Tuning a nanobody against ribosomal protein eL38

The target is the large ribosomal subunit protein eL38 from Saccharomycetales.

Target sequence: MAREITDIKQFVELARRSDVKTATIKTHTISKSNGKKVNQTKFKVRGTKYLYTLIVNDEGKAKKLVQALPPTLKVTQV

Starting nanobody, numbered sequentially along its chain: EVQLVESGGGVVQPGGSLRLSCVASRITVSKIITAWYRQTPGNQRDWLATILTNGTIYYADSVKGRFTVSRDNAKNTVYLQMNSLRPEDTALYYCRDRTNGYWGQGTLVTVSS

Predicted starting complex, target first:
Amino acid sequence: MAREITDIKQFVELARRSDVKTATIKTHTISKSNGKKVNQTKFKVRGTKYLYTLIVNDEGKAKKLVQALPPTLKVTQV
Amino acid sequence: EVQLVESGGGVVQPGGSLRLSCVASRITVSKIITAWYRQTPGNQRDWLATILTNGTIYYADSVKGRFTVSRDNAKNTVYLQMNSLRPEDTALYYCRDRTNGYWGQGTLVTVSS
């Protein structure tokens, strides 16, 4: 089952749970209506029941999340 | 077992430059997320930069513009180019395999007049 989390602090707390072992990072390039491109980054952590997803469109927030992920997680990029 | 070996540390004067190397064995650097950290005595390790497998790089604000990460897949090596070094950059520098959780042994950088 998948659940979207919109709050970074809540997502980091979910990532610290003992049943969360892995995180996945995926980046998409999205075209805006003005023709400019932005990167959307999805962070996913898998618990026992749910796959939790956080979506960020801001490089600063993506940086903070990369920095904040618990050291116990194995992190991959797809 | 996976090994990460840092090298390139040494003594430099303020304003100087060094390039650190992180050579990996038994793992391919293009398939892992690699990060650089540094540590001063009595303190926790400070994050400096992370390179993702697709080549995207994030830098800590304290080093952005002065430090550059690069990766050479043929040599299975990640580099940290450090420019405009300051005395506060004196530390033991570590690379880390963030995907599998391994640390290198560290290489010492001393910036002193």

All structures and outcomes here are computed predictions, not laboratory measurements.

The first trial makes the swaps T53Y+T99K in the starting binder, our initial reference. Thr53 in CDR2 hydrogen-bonds to target Gln77, while Thr99 in CDR3 bonds to the backbone of target Val75 and rests against Thr76. Grafting the pair onto the reference greatly loosens its predicted grip. The variant cannot be placed reliably on the target. Two small side chains have become large ones, and either might disrupt the fit along this strand.

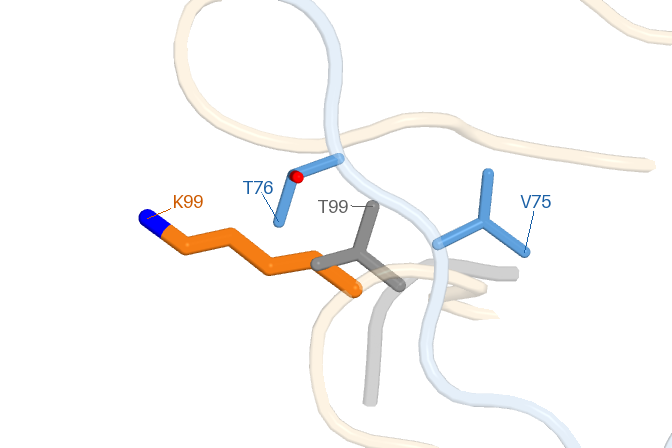
T99K beside target Val75 and Thr76, with the old side chain in gray, the new one in orange and target residues in blue. Dashes in these pictures mark polar contacts in a single prediction; the text counts only contacts that most of the models share.

Next comes T50F+R96F. Thr50 in CDR2 touches Val66 on the target's helix, and Arg96 in CDR3 hydrogen-bonds to the backbone of target Pro71. The double substitution sharply reduces predicted affinity, and no dependable complex emerges. Phenylalanine cannot supply arginine's hydrogen bond and may be too bulky at position 50, but the two effects cannot be separated.

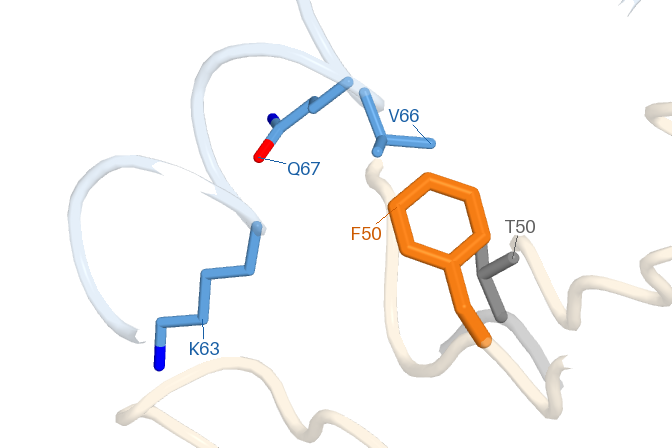
T50F with target Lys63, Val66 and Gln67.

In Y58R+R98S, the CDR2 residue Tyr58 starts out lying against target Ala62, Lys63 and Val66. Arg98 in CDR3 bonds to the target backbone at Pro70 and Leu73 and touches Pro71 and Val75. If these swaps are made, the binder is expected to bind far worse. Its position becomes uncertain, plausibly because it gives up both a ring against the helix and a long reach toward the loop.

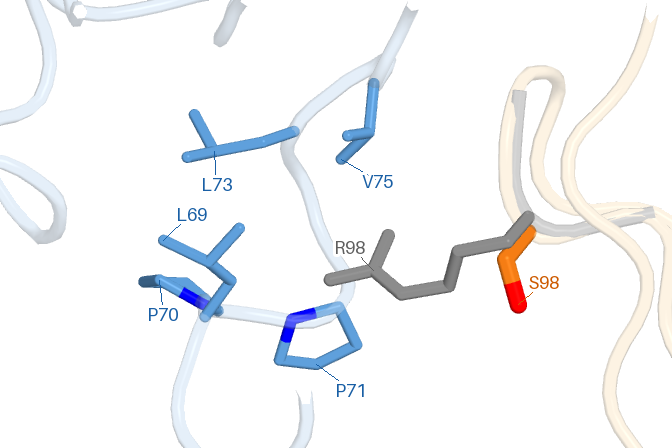
R98S, with the variant overlaid on the earlier design's pose, near target Leu69, Pro70, Pro71, Leu73 and Val75.

Y59F+R98Y again replaces Arg98, along with Tyr59 in CDR2, which only grazes target Lys63. Grafting these on leaves the modelled grip much weaker, with no trustworthy binding arrangement. Since Tyr59 makes so little contact, suspicion falls on position 98, where a rigid ring may not fit.

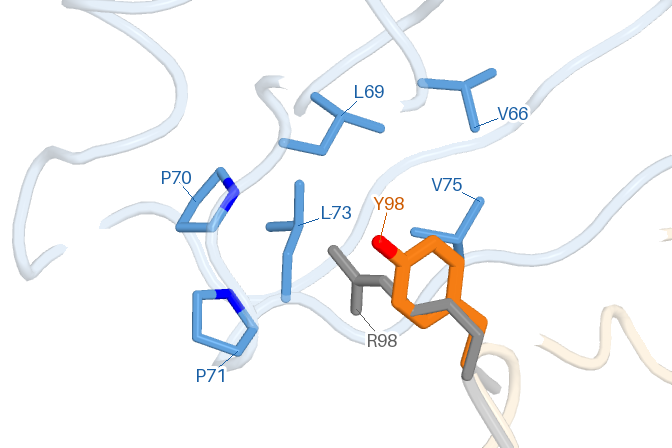
R98Y among target Val66, Leu69, Pro70, Pro71, Leu73 and Val75.

Y58R+R98T removes the same helix-facing tyrosine and loop-binding arginine as the third trial. The substitution lowers computed affinity steeply, and the complex is again unresolved. Threonine, like serine, may be too short at 98, although both variants also put a positive charge near target Lys63, which could be the real problem.

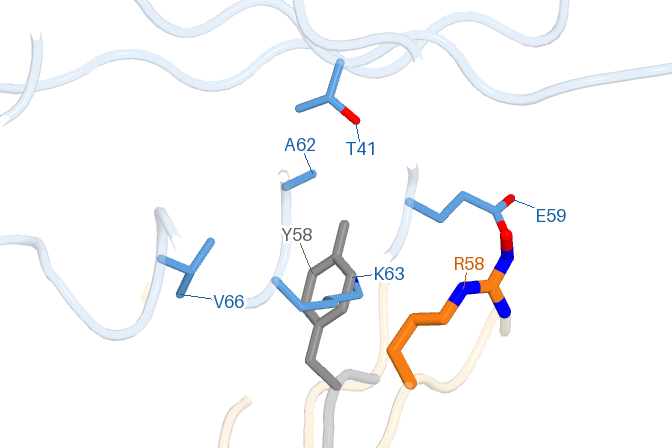
Y58R with target Thr41, Glu59, Ala62, Lys63 and Val66.

The following trial is Y59I+G101L. Tyr59 merely brushes target Lys63, and Gly101 in CDR3 has no lasting contact. With these swaps, the binder is predicted to bind better, and the variant becomes the reference. Ile59 hydrogen-bonds through its backbone to Lys63, and Leu101 settles against target Thr72, Leu73 and Lys74. Meanwhile Thr50 loses target Val66, and Tyr58 loses Ala62. Leucine probably adds buried surface where glycine offered no side chain, though neither swap is tested alone.

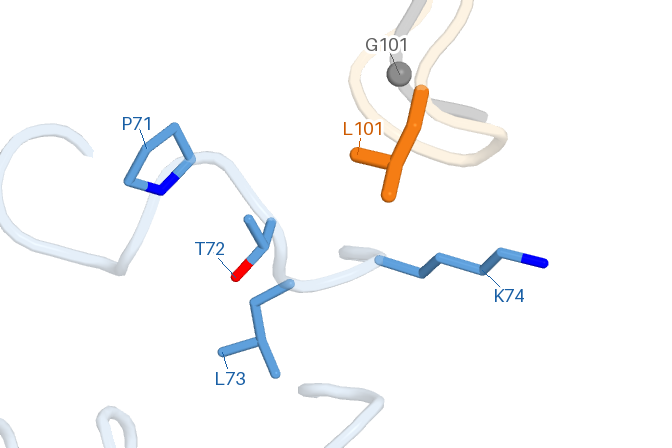
G101L beside target Pro71, Thr72, Leu73 and Lys74.

Now consider Y58W+T99I. In the new reference, Tyr58 hydrogen-bonds to target Glu59 and touches Lys63 and Val66, while Thr99 bonds to the Val75 backbone and contacts Val75 and Thr76. Adding the pair severely weakens the predicted hold, leaving no credible pose. Isoleucine lacks threonine's hydroxyl, so a lost hydrogen bond is one explanation. Crowding by the larger tryptophan is another.

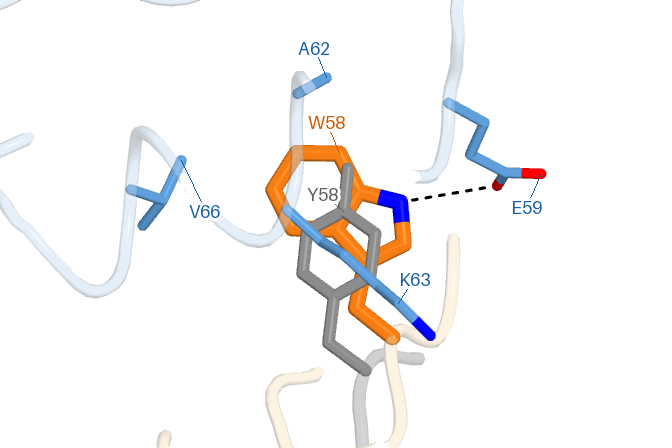
Y58W with target Glu59, Ala62, Lys63 and Val66.

N54H+R98W alters Asn54 in CDR2, which touches target Gln77 and bonds to it through its backbone. It also alters Arg98, now bonded to the target backbone at Leu69, Pro70, Leu73 and Val75. Predicted affinity falls heavily, and the binder finds no convincing position. Another ring at 98 may be the obstacle, but histidine could contribute.

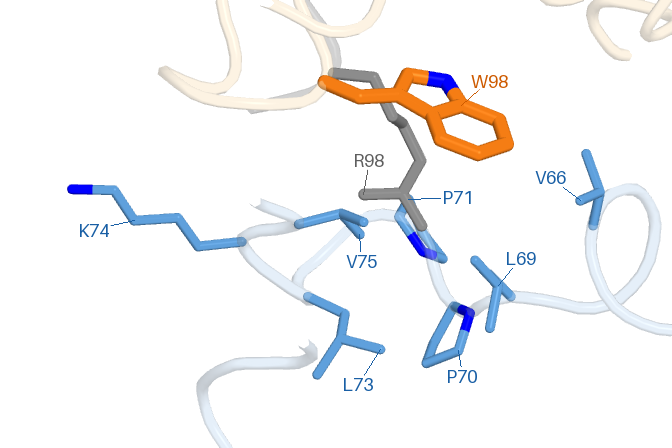
R98W among target Val66, Leu69, Pro70, Pro71, Leu73, Lys74 and Val75.

I59Y+R98M restores tyrosine where Ile59 bonds to target Lys63, and again replaces the loop-binding Arg98. If this change is made, the binder is expected to bind about equally well, so the reference stays. Tyr59 hardly reaches Lys63, and Met98 keeps only the backbone-to-backbone bond with target Val75. Elsewhere, binder Thr50, Leu52 and Tyr58 regain target Val66, Ile25 and Ala62, respectively, perhaps compensating. Arginine's side-chain bonds thus appear dispensable here. What it shares with methionine, a long, flexible, unbranched shape, may matter more.

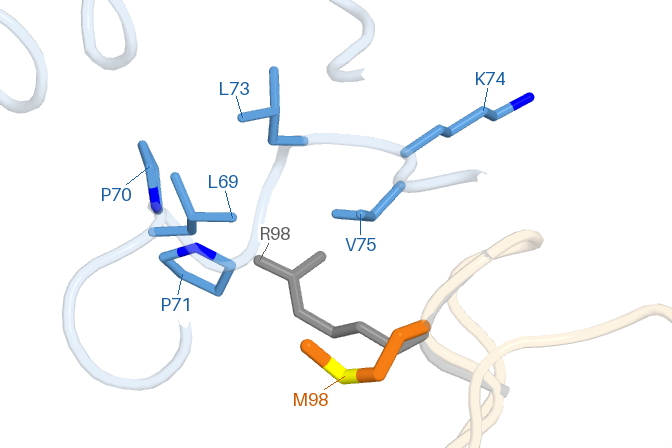
R98M with target Leu69, Pro70, Pro71, Leu73, Lys74 and Val75.

In I33V+T53I, the outgoing Ile33 in CDR1 touches target Val75 and Thr76, and Thr53 bonds to Gln77 through both backbone and side chain. Grafting these swaps onto the reference improves its predicted grip, and both are carried forward. Val33 preserves the old contacts. Ile53 keeps the backbone bond and trades the side-chain bond for close contact with Gln77. Binder Thr50, Leu52 and Tyr58 recover target Val66, Ile25 and Ala62, while Arg98 gives up Leu69 and Pro71, and Thr99 no longer presses on Val75. The binder may be seating itself differently, but the contacts do not single out a cause.

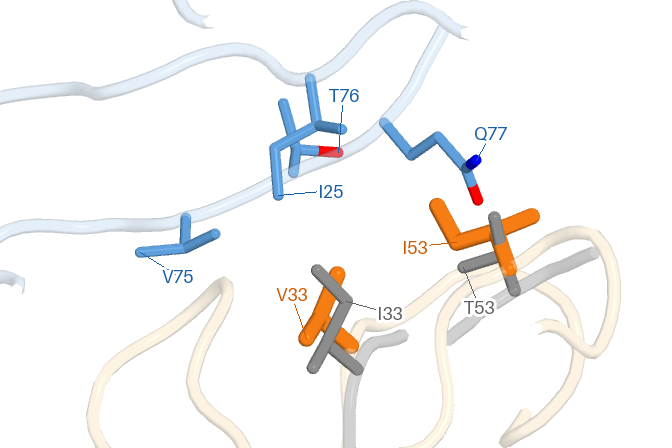
I33V and T53I with target Ile25, Val75, Thr76 and Gln77.

L52W+I59Y changes Leu52 in CDR2, which lies against target Ile25 and Gln77, and Ile59, with its backbone bond to Lys63. The substitution greatly reduces modelled affinity, and no reliable complex forms. Tyr59 has been tolerated before, so the likelier cause is that tryptophan does not fit leucine's space.

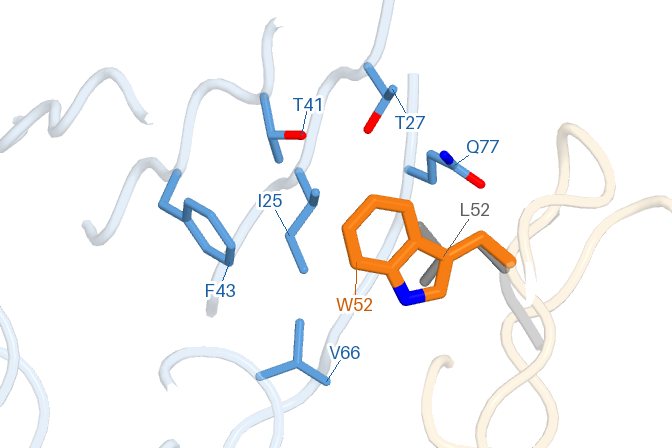
L52W among target Ile25, Thr27, Thr41, Phe43, Val66 and Gln77.

T50S+Y58W changes two residues facing the target helix: Thr50 touches Val66, and Tyr58 covers Ala62, Lys63 and Val66. With both swaps, the binder is predicted to bind better, making this the new reference. Ser50 has no steady contact, but Trp58 covers the same helix residues and also touches and hydrogen-bonds to target Glu59. Thr99 gains contact with target Val75 and Thr76, while Val33 loses Val75 and Leu52 loses Ile25. Tryptophan offers a broad face and an NH donor, and the smaller serine may make room for it. The earlier Y58W+T99I result could therefore reflect either Ile99 or the retained Thr50.

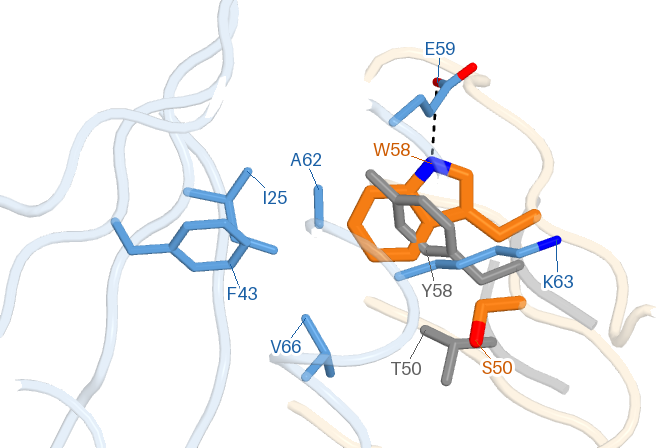
Y58W and T50S with target Ile25, Phe43, Glu59, Ala62, Lys63 and Val66.

W58Q+L101S replaces Trp58 on the target helix and Leu101 against target Thr72, Leu73 and Lys74. Introducing the pair loosens the computed grip drastically, and the binding position is undetermined. Smaller polar side chains probably bury too little surface at one or both sites.

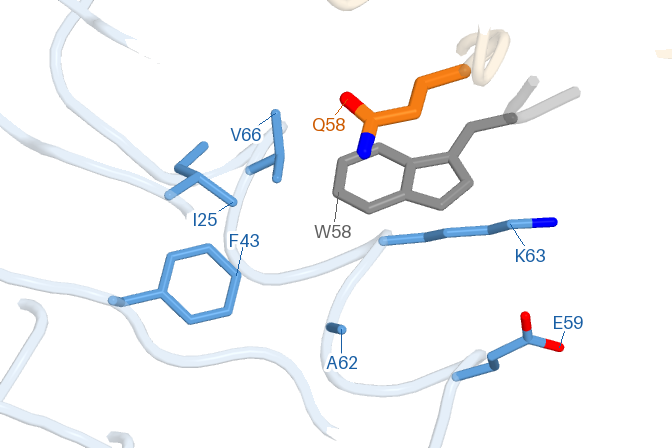
W58Q with target Ile25, Phe43, Glu59, Ala62, Lys63 and Val66.

R98Y+T99K changes neighbours that both bond to the backbone of target Val75, with Arg98 also bonding to Pro70 and Leu73. This substitution cuts predicted affinity sharply and yields no dependable model. Each swap has appeared in a poorly scoring pair before, so either may disturb how CDR3 lies along the target strand.

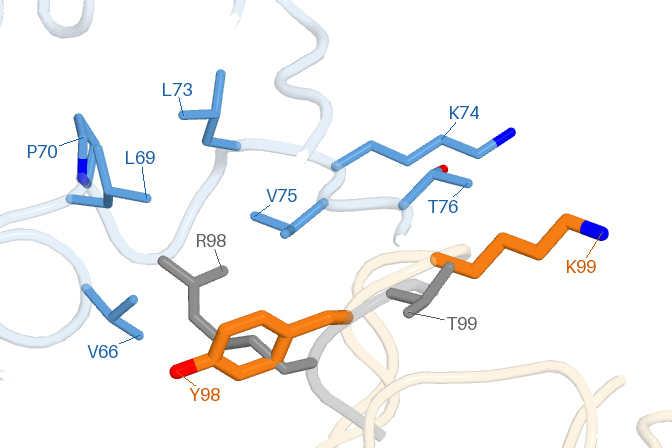
R98Y and T99K with target Val66, Leu69, Pro70, Leu73, Lys74, Val75 and Thr76.

L52V+R98F shortens Leu52, which now touches only target Gln77, and replaces Arg98 with its bonds to the loop and strand. If these swaps are made, the binder is expected to bind much worse. Its placement is unclear. A ring at 98 is again suspect, though valine may also fall short of Gln77.

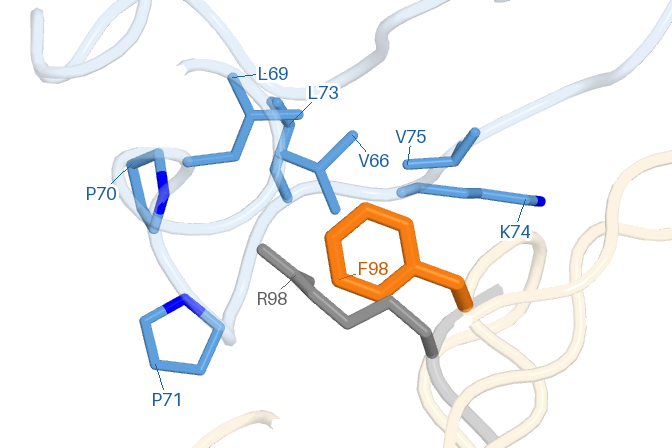
R98F among target Val66, Leu69, Pro70, Pro71, Leu73, Lys74 and Val75.

L52Q+T99E replaces Leu52 beside target Gln77 and Thr99, which bonds to Val75 and touches Thr76. Grafting them on greatly weakens the predicted grip, leaving no believable pose. Glutamine gives up a nonpolar contact, and charged glutamate cannot donate threonine's hydrogen bond. Either could be responsible.

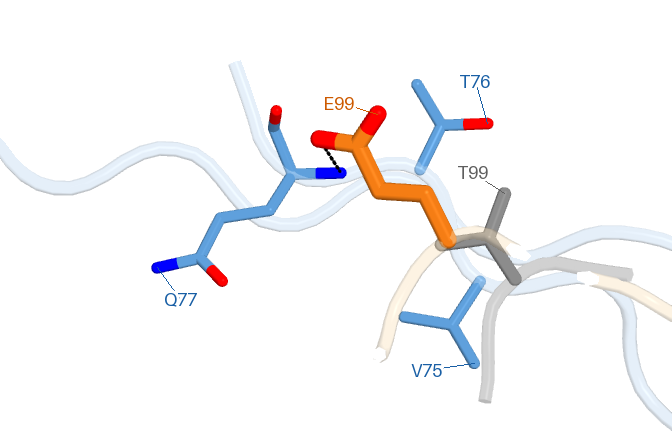
T99E with target Val75, Thr76 and Gln77.

The best design overall carries I33V+T50S+T53I+Y58W+Y59I+G101L. It is predicted to bind far better than the start, and its interface is modelled with confidence.

Final sequence: EVQLVESGGGVVQPGGSLRLSCVASRITVSKIVTAWYRQTPGNQRDWLASILINGTIWIADSVKGRFTVSRDNAKNTVYLQMNSLRPEDTALYYCRDRTNLYWGQGTLVTVSS

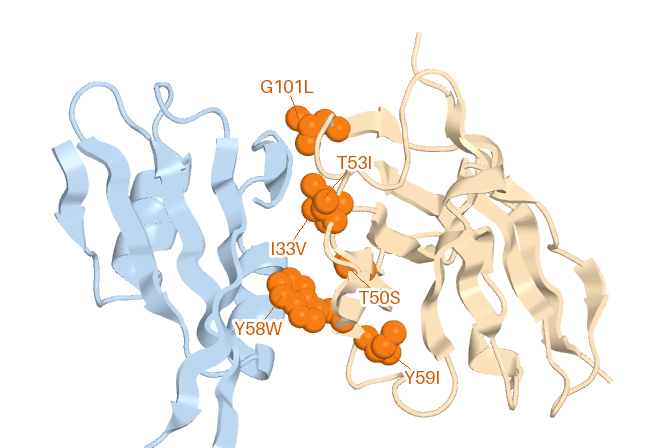
The final complex, with the target in pale blue, the binder in pale orange and the side chains that differ from the start as orange spheres.

The predictions favor a binder that holds both the target's helix at Glu59 to Gln67 and its loop and strand at Pro70 to Gln77. On the helix, they favor a broad aromatic residue at binder position 58, best as tryptophan paired with a small Ser50. Ile59 adds a backbone bond to target Lys63, while the untested framework residues Trp47 and Asp61 supply contact with Lys63 and Gln67 and a salt bridge to Lys63, respectively.

Along the loop and strand, the favored binder bonds to exposed target backbone through Arg96, a long flexible side chain at 98 and the small hydroxyl-bearing Thr99. Moderate nonpolar side chains at 33, 52, 53 and 101 cover the target from Thr72 to Gln77, with Asn54 bonding to Gln77. The predictions discourage rings or short side chains at 98, arginine or glutamine at 58, added aromatic bulk at 50, 52 or 53, and replacing Leu52 or Thr99. Because every swap is tested in a pair, these warnings remain inferences about individual positions.